# Side-chain replacements in a minibinder against a DUF306 domain-containing protein

The target is a DUF306 domain-containing protein from Polymorphobacter.

Target sequence: MKTVLIAGVFLLAGCTATGEAAKVAGQALGGSLEGGPWLITSVNGAAVDPSVRADITFEPGDQNTSAVYGTGGCNRFRGGWKQNGTVIDLGPLAGTRMMCEDKKMKVEGPVMSGLDAATAVVFAADGTATLTAPDGGVVSIRREKK

Starting binder sequence: NPSEEDIELVIRVLRKLIKRTSNEEFKKALEKVIKALEERKLGEAIKRMSEAIKYFVKNVYPSADAVSNIPFLTHLLELKEIIKELNQ

Computed backbone of the complex, before any changes:
Amino acid sequence: MKTVLIAGVFLLAGCTATGEAAKVAGQALGGSLEGGPWLITSVNGAAVDPSVRADITFEPGDQNTSAVYGTGGCNRFRGGWKQNGTVIDLGPLAGTRMMCEDKKMKVEGPVMSGLDAATAVVFAADGTATLTAPDGGVVSIRREKK
Amino acid sequence: NPSEEDIELVIRVLRKLIKRTSNEEFKKALEKVIKALEERKLGEAIKRMSEAIKYFVKNVYPSADAVSNIPFLTHLLELKEIIKELNQ
């Protein structure tokens, strides 16, 4: 029996889940990239220097106007994004190519390479997400707290 | 058009896979999937994807770091499922 789990919305302390409802609640509660900014916290296991800001925002919209944008540490970037299940693509990322101080450039290279290569997303129970590439590269992101 | 956007997604992801592998025969196998998708021959794309996955498991997976190959195989299987859903 399929029970539409509105639990992701208001479930009474214990969501009553079926397969379909659990999928919807999981995506709505912790499985959505929509919005931001997401702070980029590590690349391939190396923490991003906390004095350097790297972030990404996934703007909602229709399929032809969905935008992703942010900074890899120095330059701002923009692209399109699309997702089907765990499969994701951040279309060609475009941005400026100015030079900043060394600590920002050391962050930007790995960040931009990881975002460009990403083909999948995995969400953790704590609300963080990992963008993964086919060769095993990973970019870890966390929603910025206000 | 949702199905066109999903076909484009799969093509873009396959191109990223091609960039990240050094095995030339596997690259050629993935290029055949892309060609079938560009021609909107979804049944053929499924067949070519199955062939590419078989080649990967037999010839690429055993010779590379097994830890990094598990996510790669998972991606291939997910892409095949998307194509199958589009073909329904």
């Amino acid at each position: 029996m399929k029970t539409v789990l509105i639990a992701g919305v208001f479930l009474l302390a214990g969501c009553t889940a079926t397969g379909e409802a659990a999928k919807v609640a999981g995506q709505a509660l912790g499985g959505s990239l929509e919005g931001g900014p997401w702070l980029i916290t590590s690349v391939n296991g190396a923490a991003v220097d906390p004095s350097v800001r790297a972030d990404i925002t996934f703007e909602p919209g229709d399929q032809n106007t969905s935008a992703v944008y942010g900074t890899g540490g120095c330059n701002r970037f923009r692209g399109g994004w699309k997702q089907n299940g765990t499969v994701i693509d951040l279309g060609p990322l475009a941005g400026t190519r100015m030079m900043c101080e060394d600590k920002k450039m050391k962050v930007e290279g790995p960040v931009m390479s990881g975002l460009d290569a990403a083909t999948a997303v995995v969400f953790a129970a704590d609300g963080t997400a990992t963008l993964t590439a086919p060769d095993g590269g990973v970019v870890s992101i966390r929603r910025e707290k206000k | 058009n949702p199905s066109e956007e999903d076909i484009e997604l799969v093509i873009r992801v396959l191109r990223k896979l091609i960039k990240r592998t050094s095995n030339e025969e596997f690259k050629k196998a993935l290029e055949k999937v892309i060609k079938a998708l560009e021609e909107r021959k979804l049944g053929e794309a499924i067949k070519r994807m199955s062939e590419a996955i078989k080649y990967f498991v037999k010839n690429v997976y055993p010779s590379a770091d097994a830890v990094s190959n598990i996510p790669f195989l998972t991606h291939l299987l997910e892409l095949k499922e998307i194509i199958k859903e589009l073909n329904q």

All structures and binding effects described here are computed predictions, not measurements.

## Step 1: E5L and L79E

Between the starting binder and its E5L/L79E variant, predicted binding strongly favors the former, which remains the parent. Binder E5, in helix 1, forms a salt bridge with target K82, while L79, in helix 4, rests against target V87. The variant cannot be placed reliably. Either losing the charge pair or setting a carboxylate beside valine could be responsible.

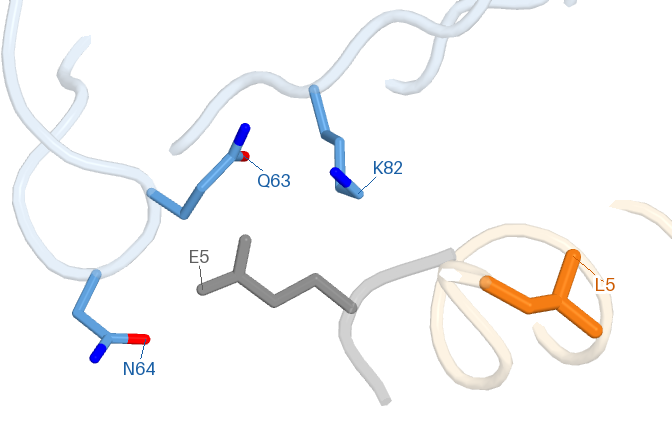
E5L overlaid on the parent's pose, with the old side chain gray, the new one orange, and target Q63, N64 and K82 blue. Here and below, any dashes link polar atoms that lie close in one sampled model; the description keeps to bonds found in a majority of the models.

## Step 2: E5N and L17F

The sequence containing E5N and L17F is predicted to bind more tightly and becomes the parent. Binder N5 gives up the salt bridge but touches target N64 and K82, and F17, also in helix 1, keeps leucine's contact with target P134. The pose shifts, with binder E8 now pairing with target K82 and binder R12 reaching target G91. This handover may compensate for the lost charge, and aromatic rings generally suit proline, but neither replacement is tested alone.

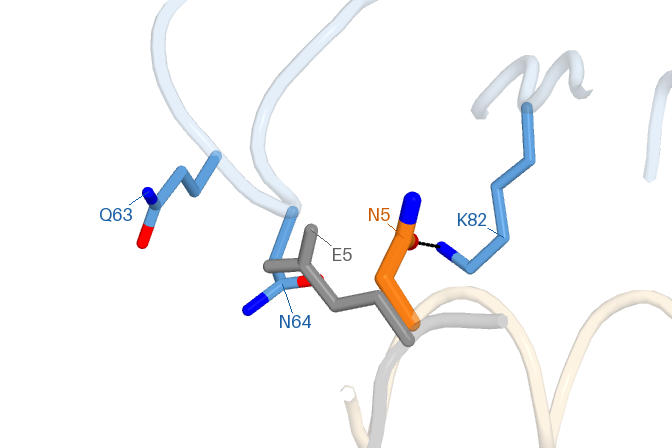
E5N beside target Q63, N64 and K82.

## Step 3: E8Q and K16Y

Relative to the parent, E8Q with K16Y is predicted to strongly disfavor complex formation. Both replacements remove helix 1 charges: E8 pairs with target K82, while K16 pairs with target D89 and hydrogen-bonds to the target backbone at D116 and A118. No dependable pose emerges, so lost salt bridges and tyrosine's bulk are only possible causes.

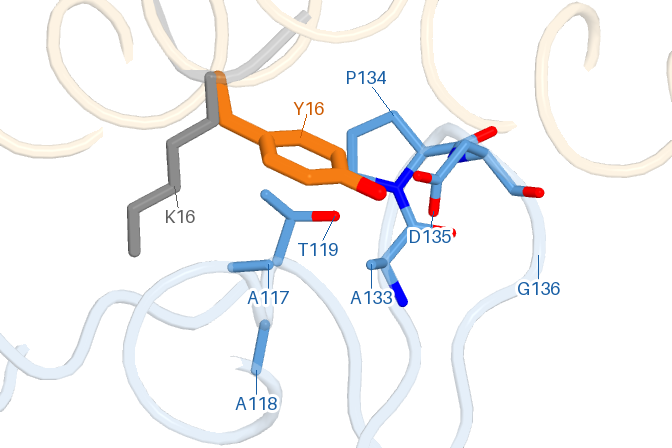
K16Y overlaid on the parent's pose, near target A117, A118, T119 and P134.

## Step 4: V13L and F72M

Engineered into the parent, V13L and F72M greatly loosen modelled binding. Binder V13, in helix 1, touches target T119, and leucine extends to V87 and D89 as well. In helix 4, methionine retains phenylalanine's contact with target P134. Binder L9, however, loses target K82 and I88, suggesting that the larger residue at position 13 may displace its neighbor. The missing aromatic ring could also contribute.

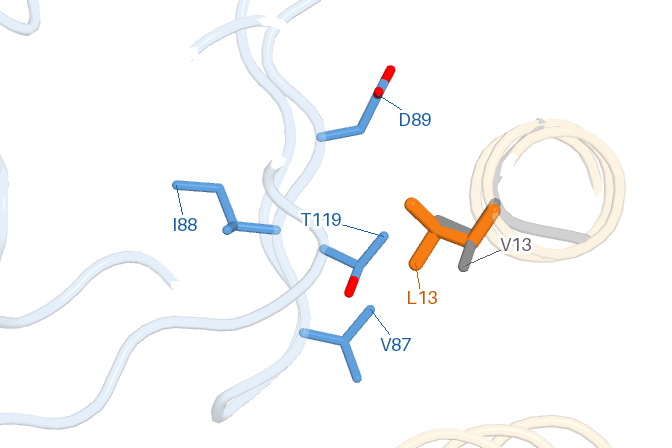
V13L near target V87, D89 and T119, with the parent overlaid on the new pose.

## Step 5: K16I and I82S

Judged against the parent, the K16I/I82S variant's predicted hold on the target is far looser. Isoleucine cannot reproduce the polar bonds of binder K16, and serine offers less surface where binder I82, in helix 4, meets target N84 and V87. The variant's placement is too uncertain to reveal new contacts.

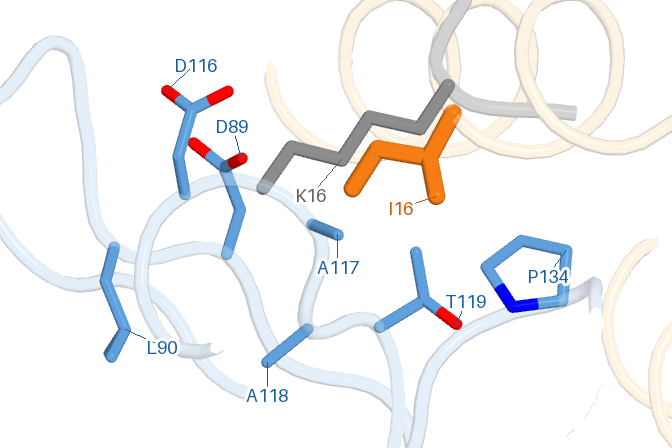
K16I overlaid on the parent's pose, near target D89, D116, A118 and T119.

## Step 6: D6N and E78A

The computed outcome of D6N with E78A is a more stable complex, and both are carried forward. In helix 1, N6 keeps aspartate's hydrogen bond to target N84. In helix 4, A78 loses glutamate's hydrogen bond to target T86 and only grazes the surface, while binder R20 regains a contact with target P134 lost in step 2. Shedding negative charge may suit a site containing several aspartates, although the local contacts do not explain the gain.

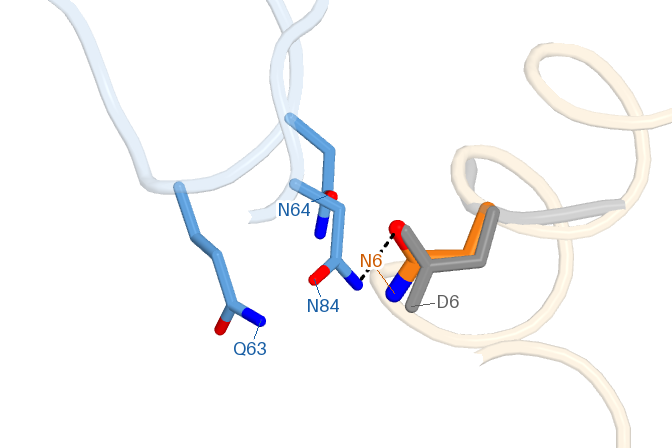
D6N beside target Q63, N64 and N84.

## Step 7: L9M and H75Y

Comparing L9M/H75Y with the parent gives the parent a large advantage in predicted binding. Binder L9, in helix 1, lies across target K82, Q83, N84, V87, I88 and D89, whereas methionine reaches only K82, N84 and D89. In helix 4, Y75 trades histidine's hydrogen bond with the target T119 backbone for one with target T132. Binder E8 also loses its salt bridge. Branched leucine plausibly fits these strands better, though tyrosine may share the blame.

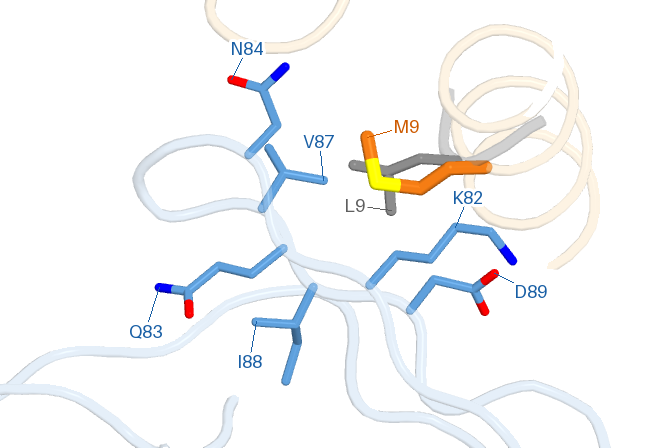
L9M against target K82, Q83, N84, V87, I88 and D89.

## Step 8: N6D and L9A

The sequence containing N6D and L9A is expected to bind far more loosely. Of leucine's broad patch, binder A9 keeps only target K82 and D89. Binder D6 exchanges the hydrogen bond to target N84 for a salt bridge with K82, which binder E8 loses as the pose shifts. Since earlier parents accommodate D6, the shortened side chain at position 9 is the likelier cause.

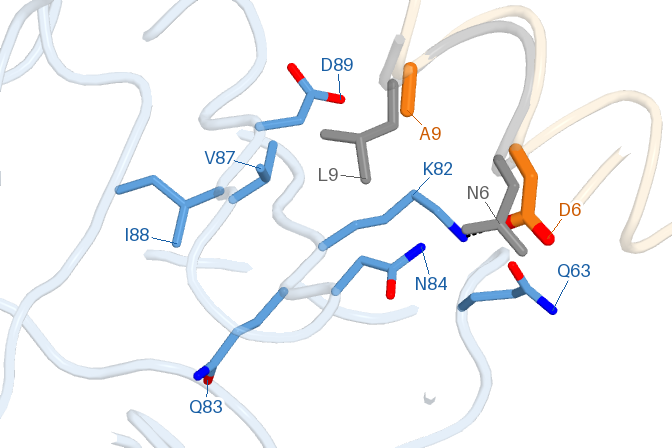
L9A and N6D near target K82, N84, V87 and D89.

## Step 9: R12T and F17L

Relative to the parent, R12T with F17L seems to disfavor formation of the modelled complex. Binder R12, in helix 1, forms a salt bridge with target D89 and lies along G91 and P92; threonine merely touches D89. Binder L17 still meets target P134, but helix 4 loses contacts with target V87, T119 and A120. Arginine's reach and charge may matter, as may phenylalanine's bulk.

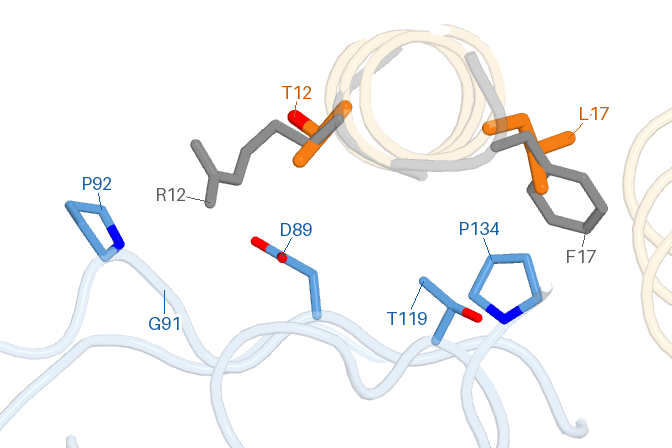
R12T and F17L with target D89, G91, P92, T119 and P134.

## Step 10: K16V and I82N

Introduced into the parent, K16V and I82N preserve predicted binding, and neither is retained. Binder V16 replaces lysine's polar bonds with packing against target A117, T119 and P134. Binder N82 keeps isoleucine's contacts and adds a hydrogen bond to target N84, while binder R12 gains one to the backbone of target G80. Lysine thus appears dispensable in this combination, perhaps because the new contacts compensate.

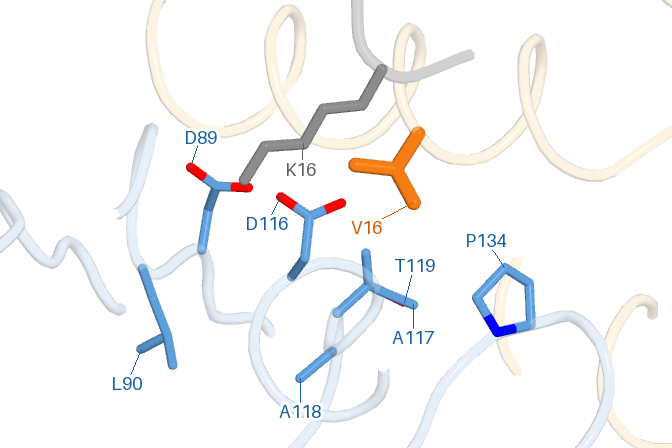
K16V among target D89, A117, T119 and P134.

## Step 11: P2Y and H75R

Judged against the parent, the P2Y/H75R variant's computed hold is neither firmer nor looser, so the parent stands. Binder P2, at the start of helix 1, only brushes target Q63, and tyrosine finds no lasting partner. Binder R75 leaves target T119, stays against A120, and hydrogen-bonds to T132 and the A133 backbone. This may be a roughly even exchange.

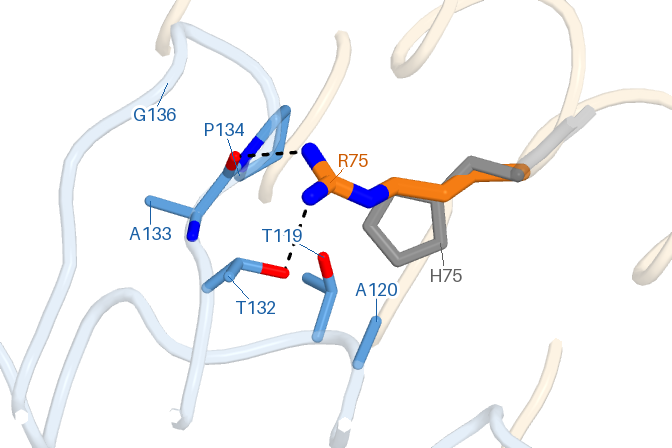
H75R near target T119, A120, T132 and A133.

## Step 12: N6H and R12K

The predicted outcome of N6H with R12K is a greatly destabilized complex. Binder H6 touches target N84 without asparagine's hydrogen bond, and K12 touches target D89 without arginine's salt bridge. Binder E8 also loses its bridge, and binder H75 parts from target T119. Positive charge alone seems insufficient to reproduce arginine's contacts, although the penalty belongs to the pair.

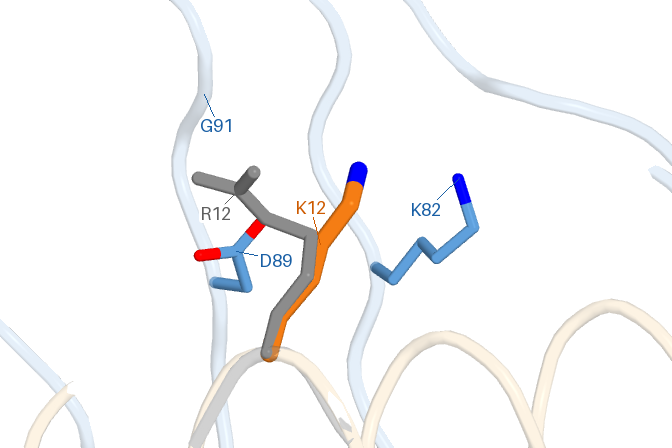
R12K near target K82, D89 and G91, with the parent overlaid on the new pose.

## Step 13: I82V and E85Q

Set against the parent, I82V with E85Q has the advantage in predicted binding and becomes the new parent. Little changes locally in helix 4: binder V82 still meets target N84 and V87, and Q85, like glutamate, only skims target N84. Elsewhere, binder F17 gains target T119, binder P71 reaches target G136, and binder F72 forms a backbone-to-backbone hydrogen bond with target P134. Binder H75 loses its bond to the target T119 backbone but now bonds to the T119 side chain and T132. A smaller side chain or reduced charge may let the helix settle differently.

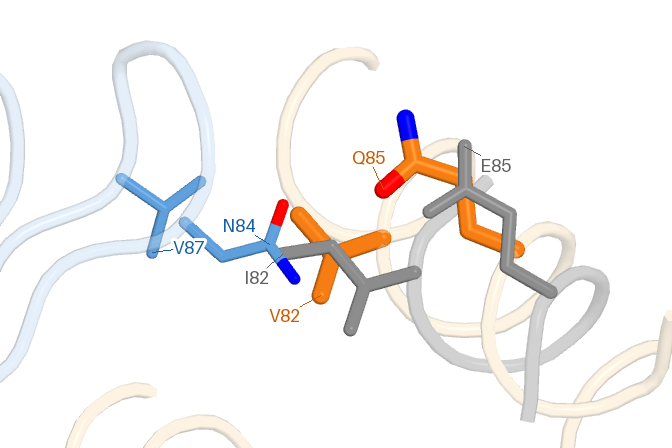
I82V and E85Q beside target N84 and V87.

## Step 14: R12K and N69A

The sequence containing R12K and N69A is modelled as binding more loosely. Binder position 69, in helix 4, has no persistent target contact before or after. Binder K12 again touches target D89 but lacks the salt bridge and the G91 contact, which points to the loss of arginine as the likelier cause.

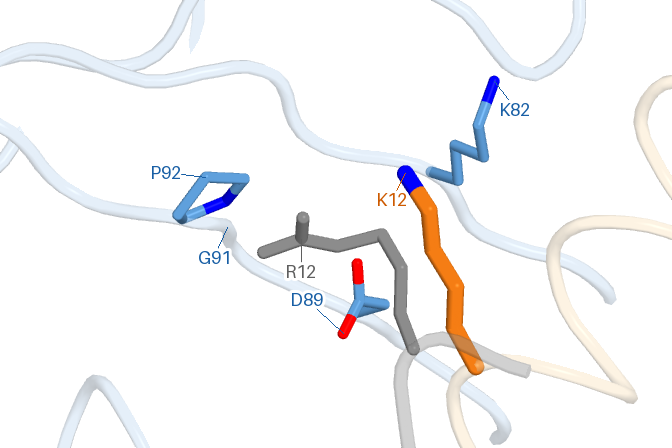
R12K with target K82, D89, G91 and P92.

## Step 15: H75F and A78S

Relative to the parent, H75F with A78S is expected to disfavor complex formation. Binder F75 sits against target V87, T119 and A120 but cannot make histidine's hydrogen bonds to T119 and T132. Binder S78, like alanine, hardly reaches the target. The pose shifts, and the contacts gained by binder F17, P71 and F72 in step 13 disappear. Histidine's polar ring may help position helix 4.

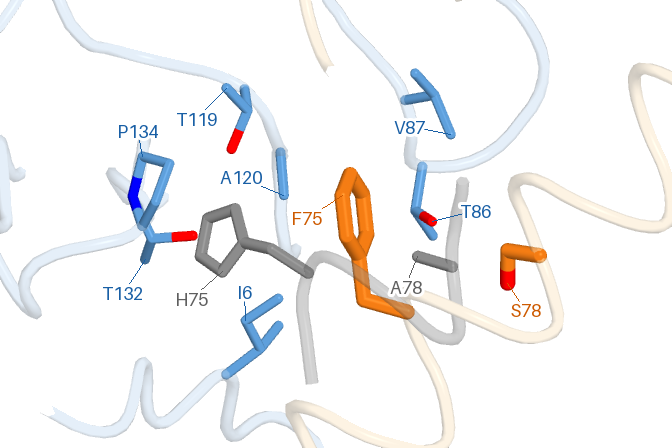
H75F and A78S near target T86, V87, T119, A120 and T132.

## Step 16: I7V and R12K

Built into the parent, I7V and R12K loosen predicted binding. Neither residue at binder position 7, in helix 1, engages the target consistently, while K12 once more forfeits the salt bridge to target D89 and the contact with G91. The same loss alongside different replacements supports the inference that arginine's longer reach and broad guanidinium group suit this site.

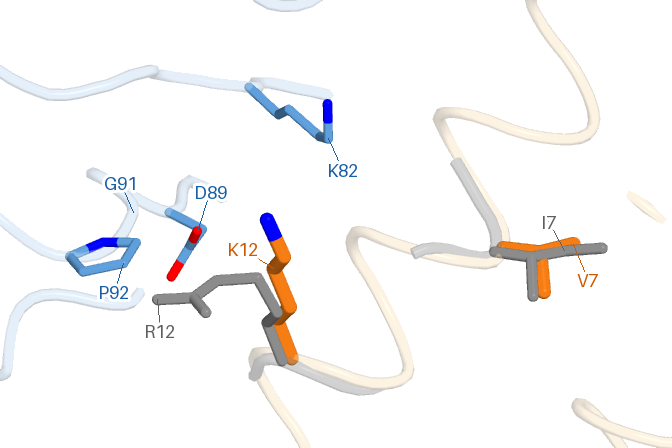
R12K and I7V, shown with target K82, D89, G91 and P92.

## Step 17: L77V and Q85R

Compared with the parent's, the L77V/Q85R variant's predicted hold is about equally firm, and the parent is kept. Binder position 77, in helix 4, makes no sustained target contact in either form. Binder R85 turns a glancing contact with target N84 into a hydrogen bond, which may be worth little at the edge of the interface, where water competes.

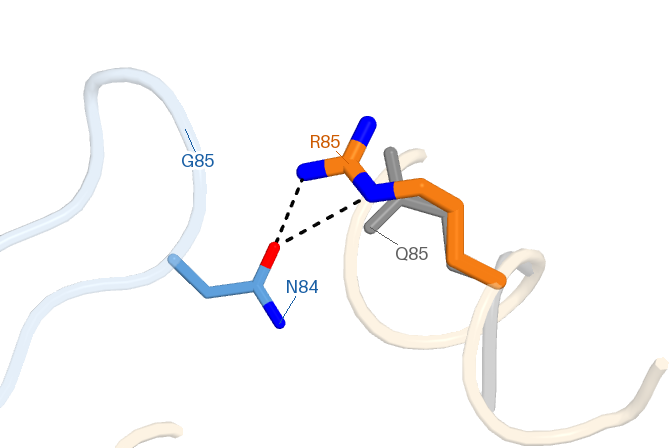
Q85R beside target N84 and G85.

## Step 18: K16Q and L79K

The modelled outcome of K16Q with L79K is a far less stable complex. Glutamine removes the charge that pairs with target D89, and lysine puts a charge where leucine meets target V87. No trustworthy pose is available, but the parallel with step 1 suggests that binder position 79 tolerates charge of either sign poorly.

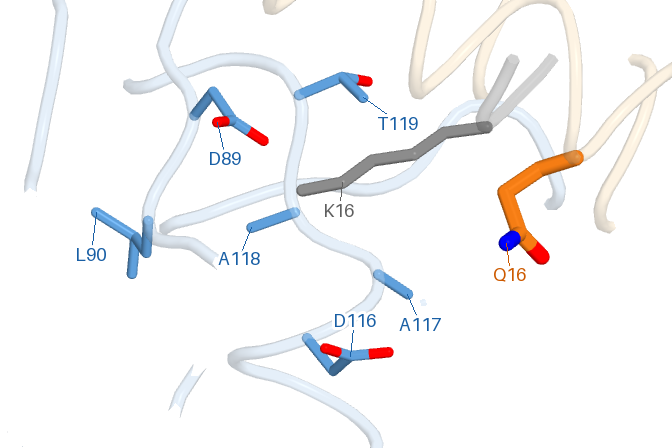
K16Q overlaid on the parent's pose, near target D89, D116, A118 and T119.

## Step 19: V13D and F72M

Between V13D/F72M and the parent, predicted binding favors the parent by a wide margin. The variant has no well-defined placement. Aspartate replaces the valine resting on target T119, plausibly burying a charge near target D89. Methionine removes the ring against target P134, as in step 4, so F72M could contribute to both results.

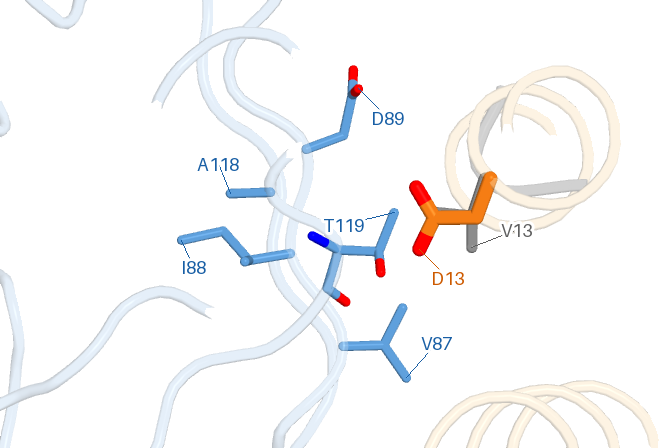
V13D overlaid on the parent's pose, near target V87, D89 and T119.

## The final design

The best design is the variant from step 13, which carries E5N, D6N, L17F, E78A, I82V and E85Q. It is predicted to bind far better than the starting binder, and its interface is modelled with confidence.

Final sequence: NPSENNIELVIRVLRKFIKRTSNEEFKKALEKVIKALEERKLGEAIKRMSEAIKYFVKNVYPSADAVSNIPFLTHLLALKEVIKQLNQ

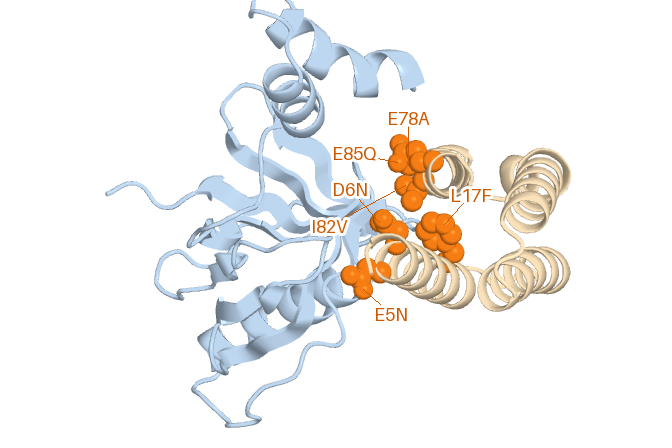
The final complex, with the target pale blue, the binder pale orange, and side chains that differ from the start as orange spheres.

## What the target wants from a binder

The predictions favor an interface carried by binder helices 1 and 4, although paired replacements make each positional preference an inference. On helix 1, they favor leucine at 9 across the target strands from K82 to D89, arginine at 12 for target D89, and a compact nonpolar residue at 13 against target T119. Lysine at 16 links target D89 to the backbone of D116 and A118, though valine serves about as well when accompanied by I82N. Around these, binder N6 hydrogen-bonds to target N84, binder E8 and R20 pair with target K82 and D135 respectively, and binder F17 covers target T119 and P134.

On helix 4, the predictions favor phenylalanine at 72 against target P134, an uncharged nonpolar residue at 79 against target V87, and valine at 82 beside target N84 and V87. Position 75 suits histidine, which hydrogen-bonds to target T119 and T132, and appears to tolerate arginine. Every improvement also removes acidic side chains from the binder's periphery, at position 5, 6, 78 or 85.

The predictions argue against methionine or alanine at binder position 9, lysine or threonine at 12, added bulk or charge at 13, methionine at 72, phenylalanine or tyrosine at 75, and charge at 79. Tyrosine, isoleucine and glutamine at 16 appear only in variants with much weaker predicted binding. Even a replacement that looks conservative can cost interactions elsewhere in the modelled interface, so each is best judged by the whole pose.